Fitting a minibinder to a Psq helix-turn-helix protein

How can a small protein grip a surface that mixes exposed aromatic and aliphatic groups with hydroxyls, amides and bare backbone? It must cover the oily patches without leaving the polar groups short of partners. That is the problem posed here by a helix-turn-helix, Psq domain protein from Candidatus Erwinia dacicola.

Target sequence: MEKKMEYRKENKFAFDEVRKESFIRRLKSVIGERSIRAAAKEWGLSFSTLNNYITRGTEPSFVAMQAIAFAEGISLDWLAFGTDDSNMNHPNEGP

Starting minibinder, 64 residues: HLSRRQIERARRFARYVLEQGAAAGIPPPAPPIEDDPPAPPGTPTPNEVRLARELYERAERRLA

The two are predicted to dock like this:
């Protein structure tokens, strides 16, 4: 049974620090002016889980990424990879 | 913002994760587990199962 692309963990992210830093920067921009605790609560994550993504660069699971993208109404692909093939305005979650 | 198709896709993904957890005998924990152990490939962790349940419920609410 072939796994669906939806549940892929880290084939594309476990390769260098530049992409990790890029992800953390995107995630911080999505949090915006909220505290980490407030954002975690809105996303259904524990504080420790979200804090680890931000401070330690822990790779989020795909379900965590989906939960964040869903709650914020943003593209999962943009959140995960920073890519947007439409070249349209990205969702900005301003303060 | 998310289209209806994106919401349905999120629901399907959440259901898939719940099904994988159930097949592995992993119920969602009531509170999140702080020391969430790594899982074998294709198997969600207990916290992932809990999160998938919450995602499923939120998606269901949006589609109702």
């Amino acid at each position: 049974m072939e796994k669906k692309m939806e549940y892929r963990k880290e084939n594309k992210f476990a390769f260098d620090e530049v992409r990790k830093e890029s992800f953390i920067r995107r995630l911080k921009s999505v949090i915006g002016e909220r505290s980490i605790r407030a954002a975690a609560k809105e996303w259904g994550l524990s504080f420790s889980t979200l804090n680890n993504y931000i401070t330690r660069g822990t790779e989020p699971s795909f379900v965590a990424m989906q939960a964040i993208a869903f709650a914020e109404g943003i593209s999962l692909d943009w959140l995960a990879f920073g890519t947007d093939d439409s070249n349209m305005n990205h969702p900005n979650e301003g303060p | 913002h998310l289209s209806r198709r994106q919401i349905e896709r999120a629901r399907r993904f959440a259901r898939y994760v719940l099904e994988q957890g159930a097949a592995a005998g992993i119920p969602p924990p009531a509170p999140p587990i702080e020391d969430d152990p790594p899982a074998p490939p294709g198997t969600p962790t207990p916290n992932e199962v809990r999160l998938a349940r919450e995602l499923y419920e939120r998606a269901e609410r949006r589609l109702a």

All structures here are computed, and every effect on binding is a judgment drawn from a modelled interface, not a measurement.

At the start, the binder's first helix lays Phe13 against target Phe62, Val63 and Gln66, while its second sets Leu51 among target Gly44, Leu45, Val63, Ala64 and Ala67. Both helices contact target Phe70. Each variant is made from the current lead, initially this design, and compared with it.

Does Y16M strengthen binding to the target?

Result: No, predicted binding stays about the same, and the lead is unchanged. Tyr16, in the binder's first helix, rests against target Tyr7. Methionine finds no lasting partner and the binder shifts, so this aromatic contact appears dispensable.

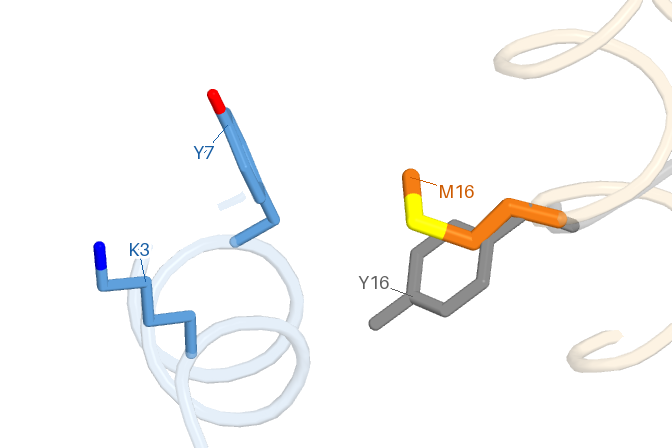
Y16M near target Lys3 and Tyr7, with the old side chain gray, the new one orange and target residues blue. Each close-up shows one of several predicted models, with close polar atoms joined by dashes; the text follows the consensus of the predictions, so the two can differ.

Does A52K push affinity up or down?

Result: Sharply down, by prediction. Ala52, in the binder's second helix, only grazes target Val63, yet with lysine the binder has no reliable placement. A long, charged side chain probably cannot be accommodated where a methyl group sits.

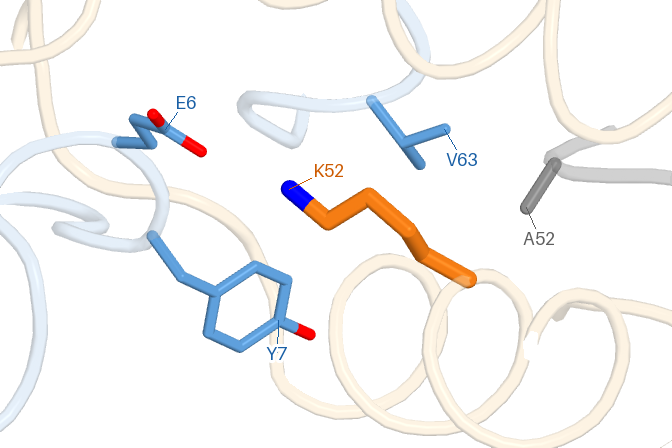
A52K laid onto the earlier design's pose, with target Glu6, Tyr7 and Val63.

Should L55H be rated positive, negative or null for affinity?

Result: Negative, most likely, with a large predicted loss. Leu55, in the binder's second helix, lies against target Gln66 and Phe70. Histidine leaves the docking uncertain, perhaps because its polar ring is a poor substitute for hydrocarbon here.

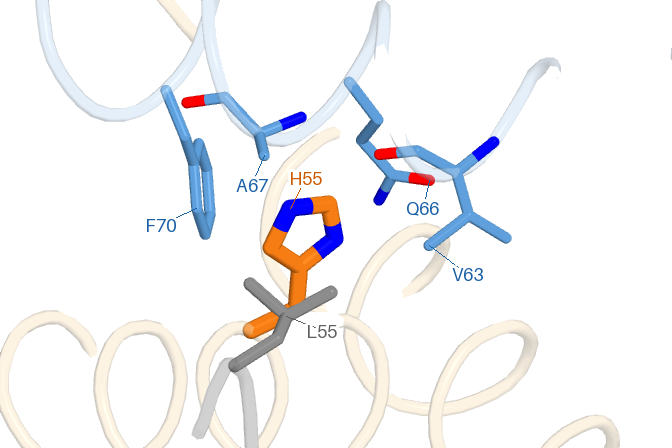
L55H beside target Val63, Gln66, Ala67 and Phe70.

Would A10V+E54W hurt how the binder sticks to the target?

Result: No, it is predicted to help, and this variant becomes the current lead. Binder Glu54, in the second helix, scarcely reaches target Gly44, whereas tryptophan spreads across target Glu42, Trp43, Gly44 and Ala67. In the first helix, binder Val10 keeps alanine's contact with target Phe70 but not with Gln66.

The binder also shifts: its Arg50 gains a hydrogen bond to the target's Gly44 backbone, its Arg58 meets target Phe70, and its Glu48 loses a hydrogen bond to target Ser61. Burying the broad indole ring is a plausible benefit, but neither mutation is tested alone.

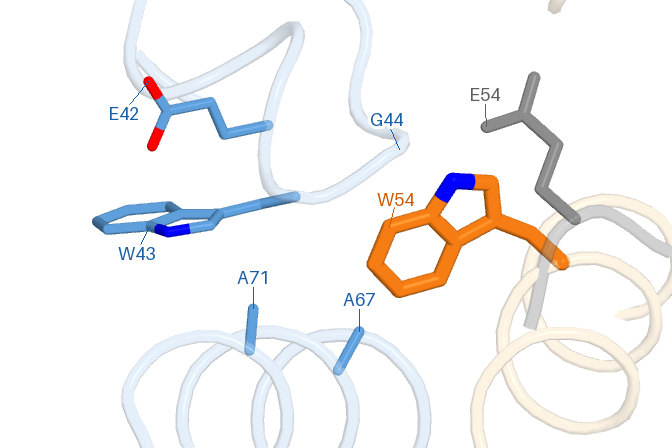
E54W with target Glu42, Trp43, Gly44, Ala67 and Ala71.

Does L2Y confer improved recognition of the target?

Result: Yes, modelled recognition improves, and L2Y joins the current lead. Leu2, in the binder's opening loop, touches target Phe70 and Gly73. Tyrosine keeps both, adds target Ala69, and hydrogen-bonds to target Gln66 and the backbone of Ala69 and Ile74. Binder Val10 also reaches target Gln66. A ring tipped with a hydroxyl seems to suit this mixture of nonpolar surface and exposed backbone.

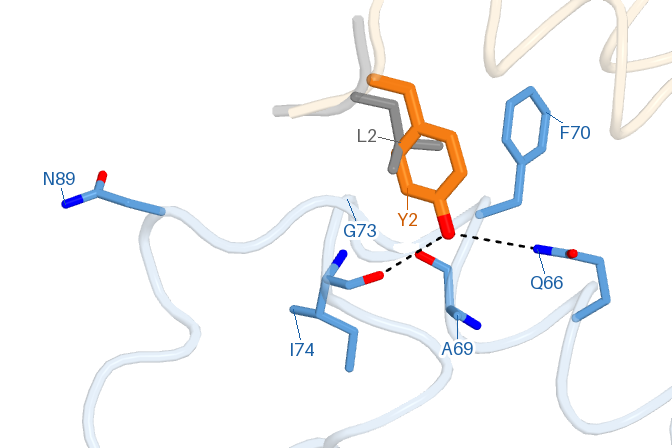
L2Y among target Gln66, Ala69, Phe70, Gly73 and Ile74.

Does H1R+Y2L strengthen binding?

Result: No, predicted binding gets weaker. Restoring binder Leu2 gives up tyrosine's hydrogen bonds and its contact with target Ala69. Binder His1 has a backbone-to-backbone hydrogen bond with target Gly73, while arginine merely brushes target Glu72, Gly73 and Gly94. Undoing L2Y could explain the loss by itself, so the share due to H1R is unknown.

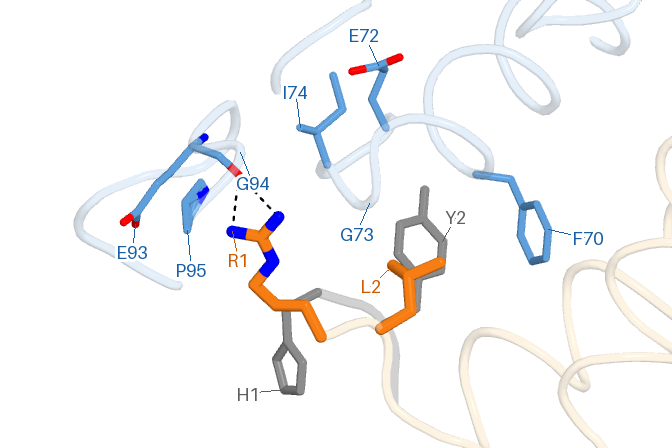
H1R+Y2L near target Phe70, Glu72, Gly73 and Gly94, with the old binder laid onto the new pose.

Which way does V10L move affinity, up or down?

Result: Down, and the predicted drop is large. Leucine touches target Gln66 and Phe70 just as valine does, but binder Val17 loses target Val63 and binder Ala59 loses target Phe70. The longer side chain may wedge other parts of both helices away from the surface.

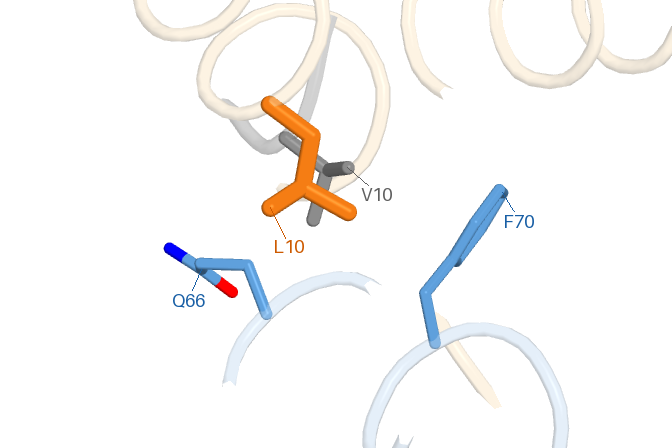
V10L beside target Gln66 and Phe70.

Is A52Y positive, negative or null for affinity?

Result: Strongly negative, according to the prediction. Tyrosine presses against target Val63, which alanine hardly reaches, but binder Phe13 loses target Val63 and Gln66, and binder Val10 also loses Gln66. Taken with A52K, this suggests that position 52 must stay small for its neighbours to seat properly.

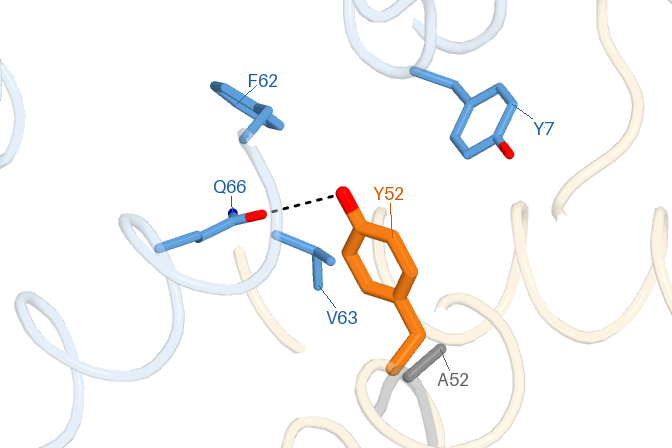
A52Y with target Tyr7, Phe62, Val63 and Gln66, the old binder laid onto the new pose.

Would Y2R hurt the binder's hold on the target?

Result: Yes, it is predicted to hurt badly. Arginine still hydrogen-bonds to the backbone of target Ala69 and Ile74 and touches Phe70, but lacks tyrosine's bond to target Gln66 and its packing against Ala69 and Gly73. The binder shifts, and its Val10 leaves target Gln66. The backbone bonds apparently do not suffice without the fit of the ring.

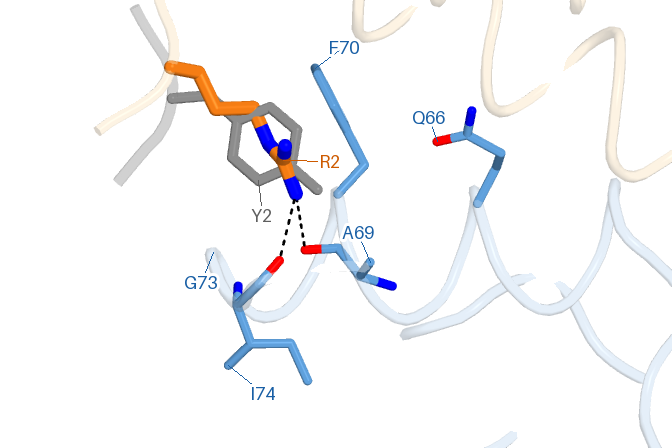
Y2R among target Gln66, Ala69, Phe70, Gly73 and Ile74.

Does R58Y improve recognition of the target?

Result: No, computed recognition worsens greatly. Arg58, in the binder's second helix, leans on target Phe70, and tyrosine keeps that contact while adding target Ala71. The contacts do not explain this loss.

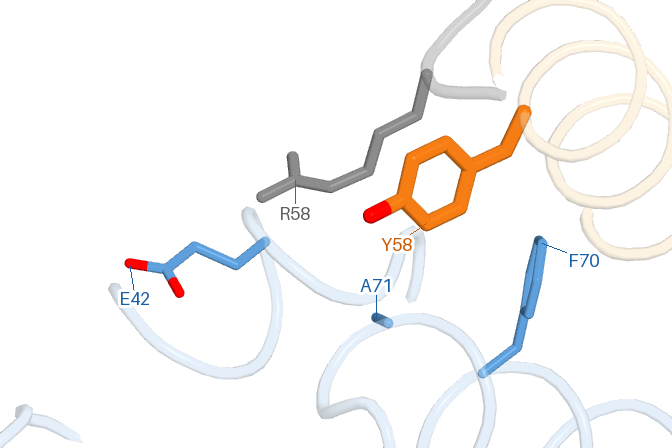
R58Y near target Glu42, Phe70 and Ala71.

Does P32E strengthen binding to the target?

Result: Yes, it strengthens predicted binding and is carried into the current lead. Pro32, in the loop between the binder's helices, simply rests on target Ser46. Glutamate preserves that contact and hydrogen-bonds to the side chains of target Ser46 and Thr49 and to the Ser46 backbone. A carboxylate can accept bonds from hydroxyls and backbone amides, which probably accounts for the gain.

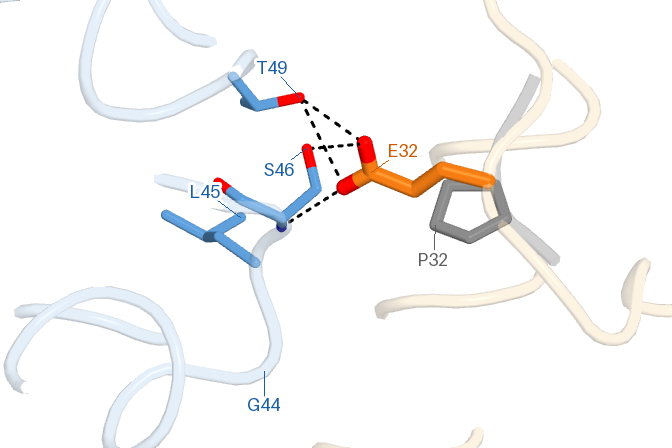
P32E with target Gly44, Leu45, Ser46 and Thr49, the old binder laid onto the new pose.

Would you expect G42V to push affinity up or down?

Result: Far down, in the model. Binder Gly42, in the same loop, skims target Tyr7 and Arg8. Valine makes no stable contact, and binder Glu32 loses its bonds to the side chains of target Ser46 and Thr49. Glycine may permit a loop shape that valine cannot adopt.

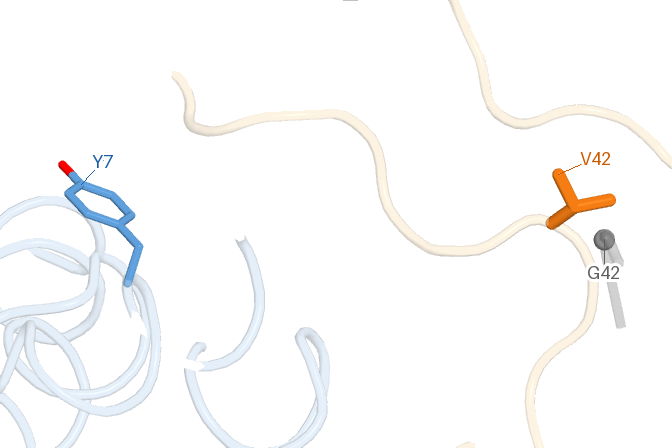
G42V near target Tyr7.

Does G42I rate as positive, negative or null for affinity?

Result: Negative, most likely, by a wide computed margin. Isoleucine also finds no steady partner in place of glycine's faint contacts. The binder shifts, and although its Glu48 regains the bond to target Ser61, its Glu32 loses hold of target Ser46. Both beta-branched replacements disturb a distant part of the loop, supporting the inference that backbone freedom matters here.

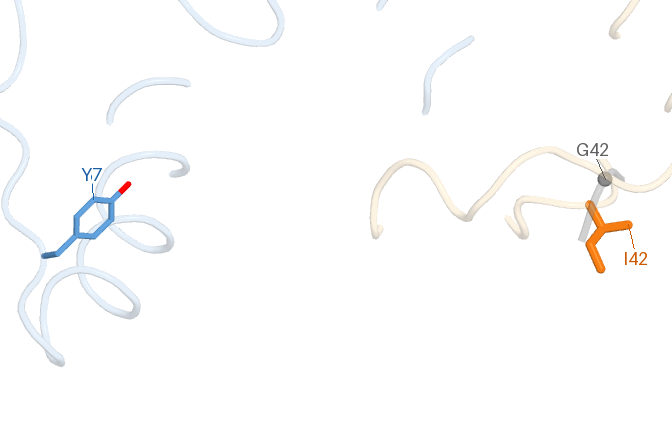
G42I near target Tyr7.

Would L55I hurt how the binder sticks?

Result: No, likely no real effect is the prediction, and the lead keeps Leu55. Both isomers contact target Gln66, Ala67 and Phe70. Binder Arg58 picks up target Ala71 as binder Arg62 lets go of target Phe70. Set beside L55H, this suggests that aliphatic character matters more than the exact branching.

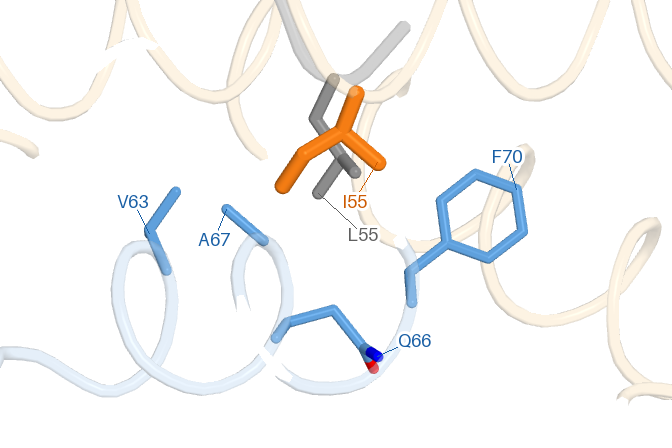
L55I beside target Val63, Gln66, Ala67 and Phe70.

Does H1R+P41S confer better recognition of the target?

Result: No, predicted recognition worsens. Binder His1's backbone bond to target Gly73 gives way to a glancing contact, and serine loses the faint touch that the binder's loop residue Pro41 has with target Arg8. Both variants containing H1R lose that bond, but neither isolates the mutation, and removing proline could also loosen the loop.

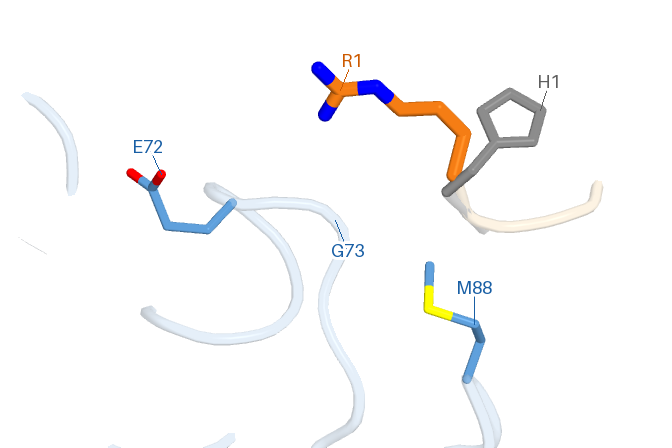
H1R with target Glu72, Gly73 and Met88.

Does F13W strengthen binding?

Result: No, modelled binding gets much weaker. Tryptophan meets target Phe62, Val63 and Gln66 as phenylalanine does, but the binder shifts, its Val10 loses target Gln66, and its Glu32 loses both packing and the backbone bond at target Ser46. The larger ring seems to fit only by displacing other contacts.

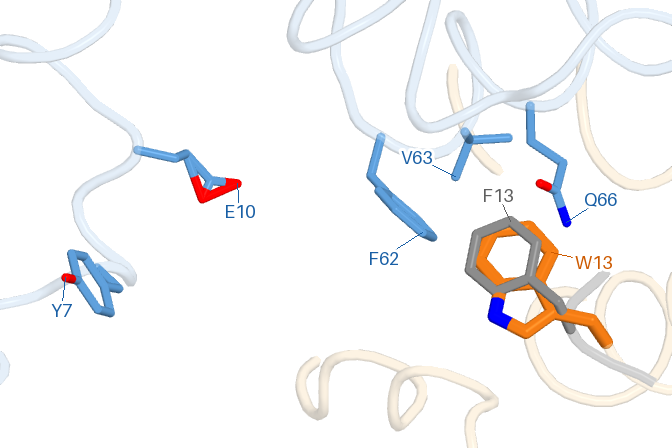
F13W among target Tyr7, Glu10, Phe62, Val63 and Gln66.

The best design overall carries L2Y+A10V+P32E+E54W. Its interface is modelled with confidence, and it is predicted to bind far better than the starting design.

Final sequence: HYSRRQIERVRRFARYVLEQGAAAGIPPPAPEIEDDPPAPPGTPTPNEVRLARWLYERAERRLA

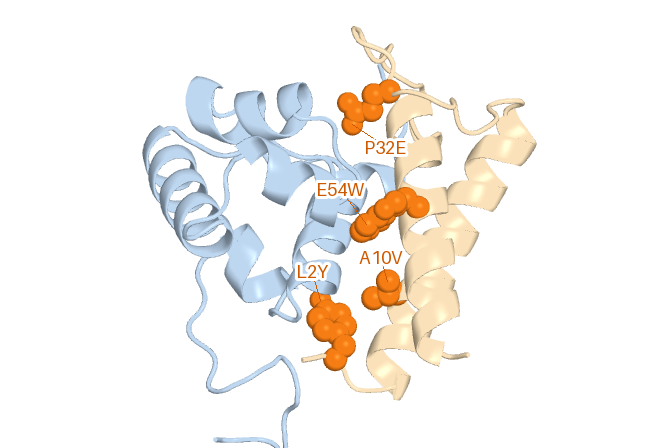
The whole final complex, with the target pale blue, the binder pale orange and side chains that differ from the start as orange spheres.

What does this target want from a binder? The predictions favor a nonpolar core over target Val63, Ala67 and Phe70, supplied by binder Ile7, Val10, Phe13, Val17, Leu51, Ala59 and either leucine or isoleucine at 55, with binder Arg58 and Arg62 also against target Phe70. Binder Trp54, favored together with Val10, extends the cover to target Trp43 and Gly44. Around that core they favor matched polar groups: tyrosine at binder position 2 for the backbone near target Ala69 and Ile74, and glutamate at 32 for target Ser46 and Thr49.

The predictions also favor keeping binder Ala52 small, Gly42 flexible and, less certainly, His1 in place. They argue against leucine at 10, tryptophan at 13, arginine at 2, histidine at 55 and tyrosine at 58. Above all, they warn against bulk that keeps or adds a local contact while costing contacts elsewhere.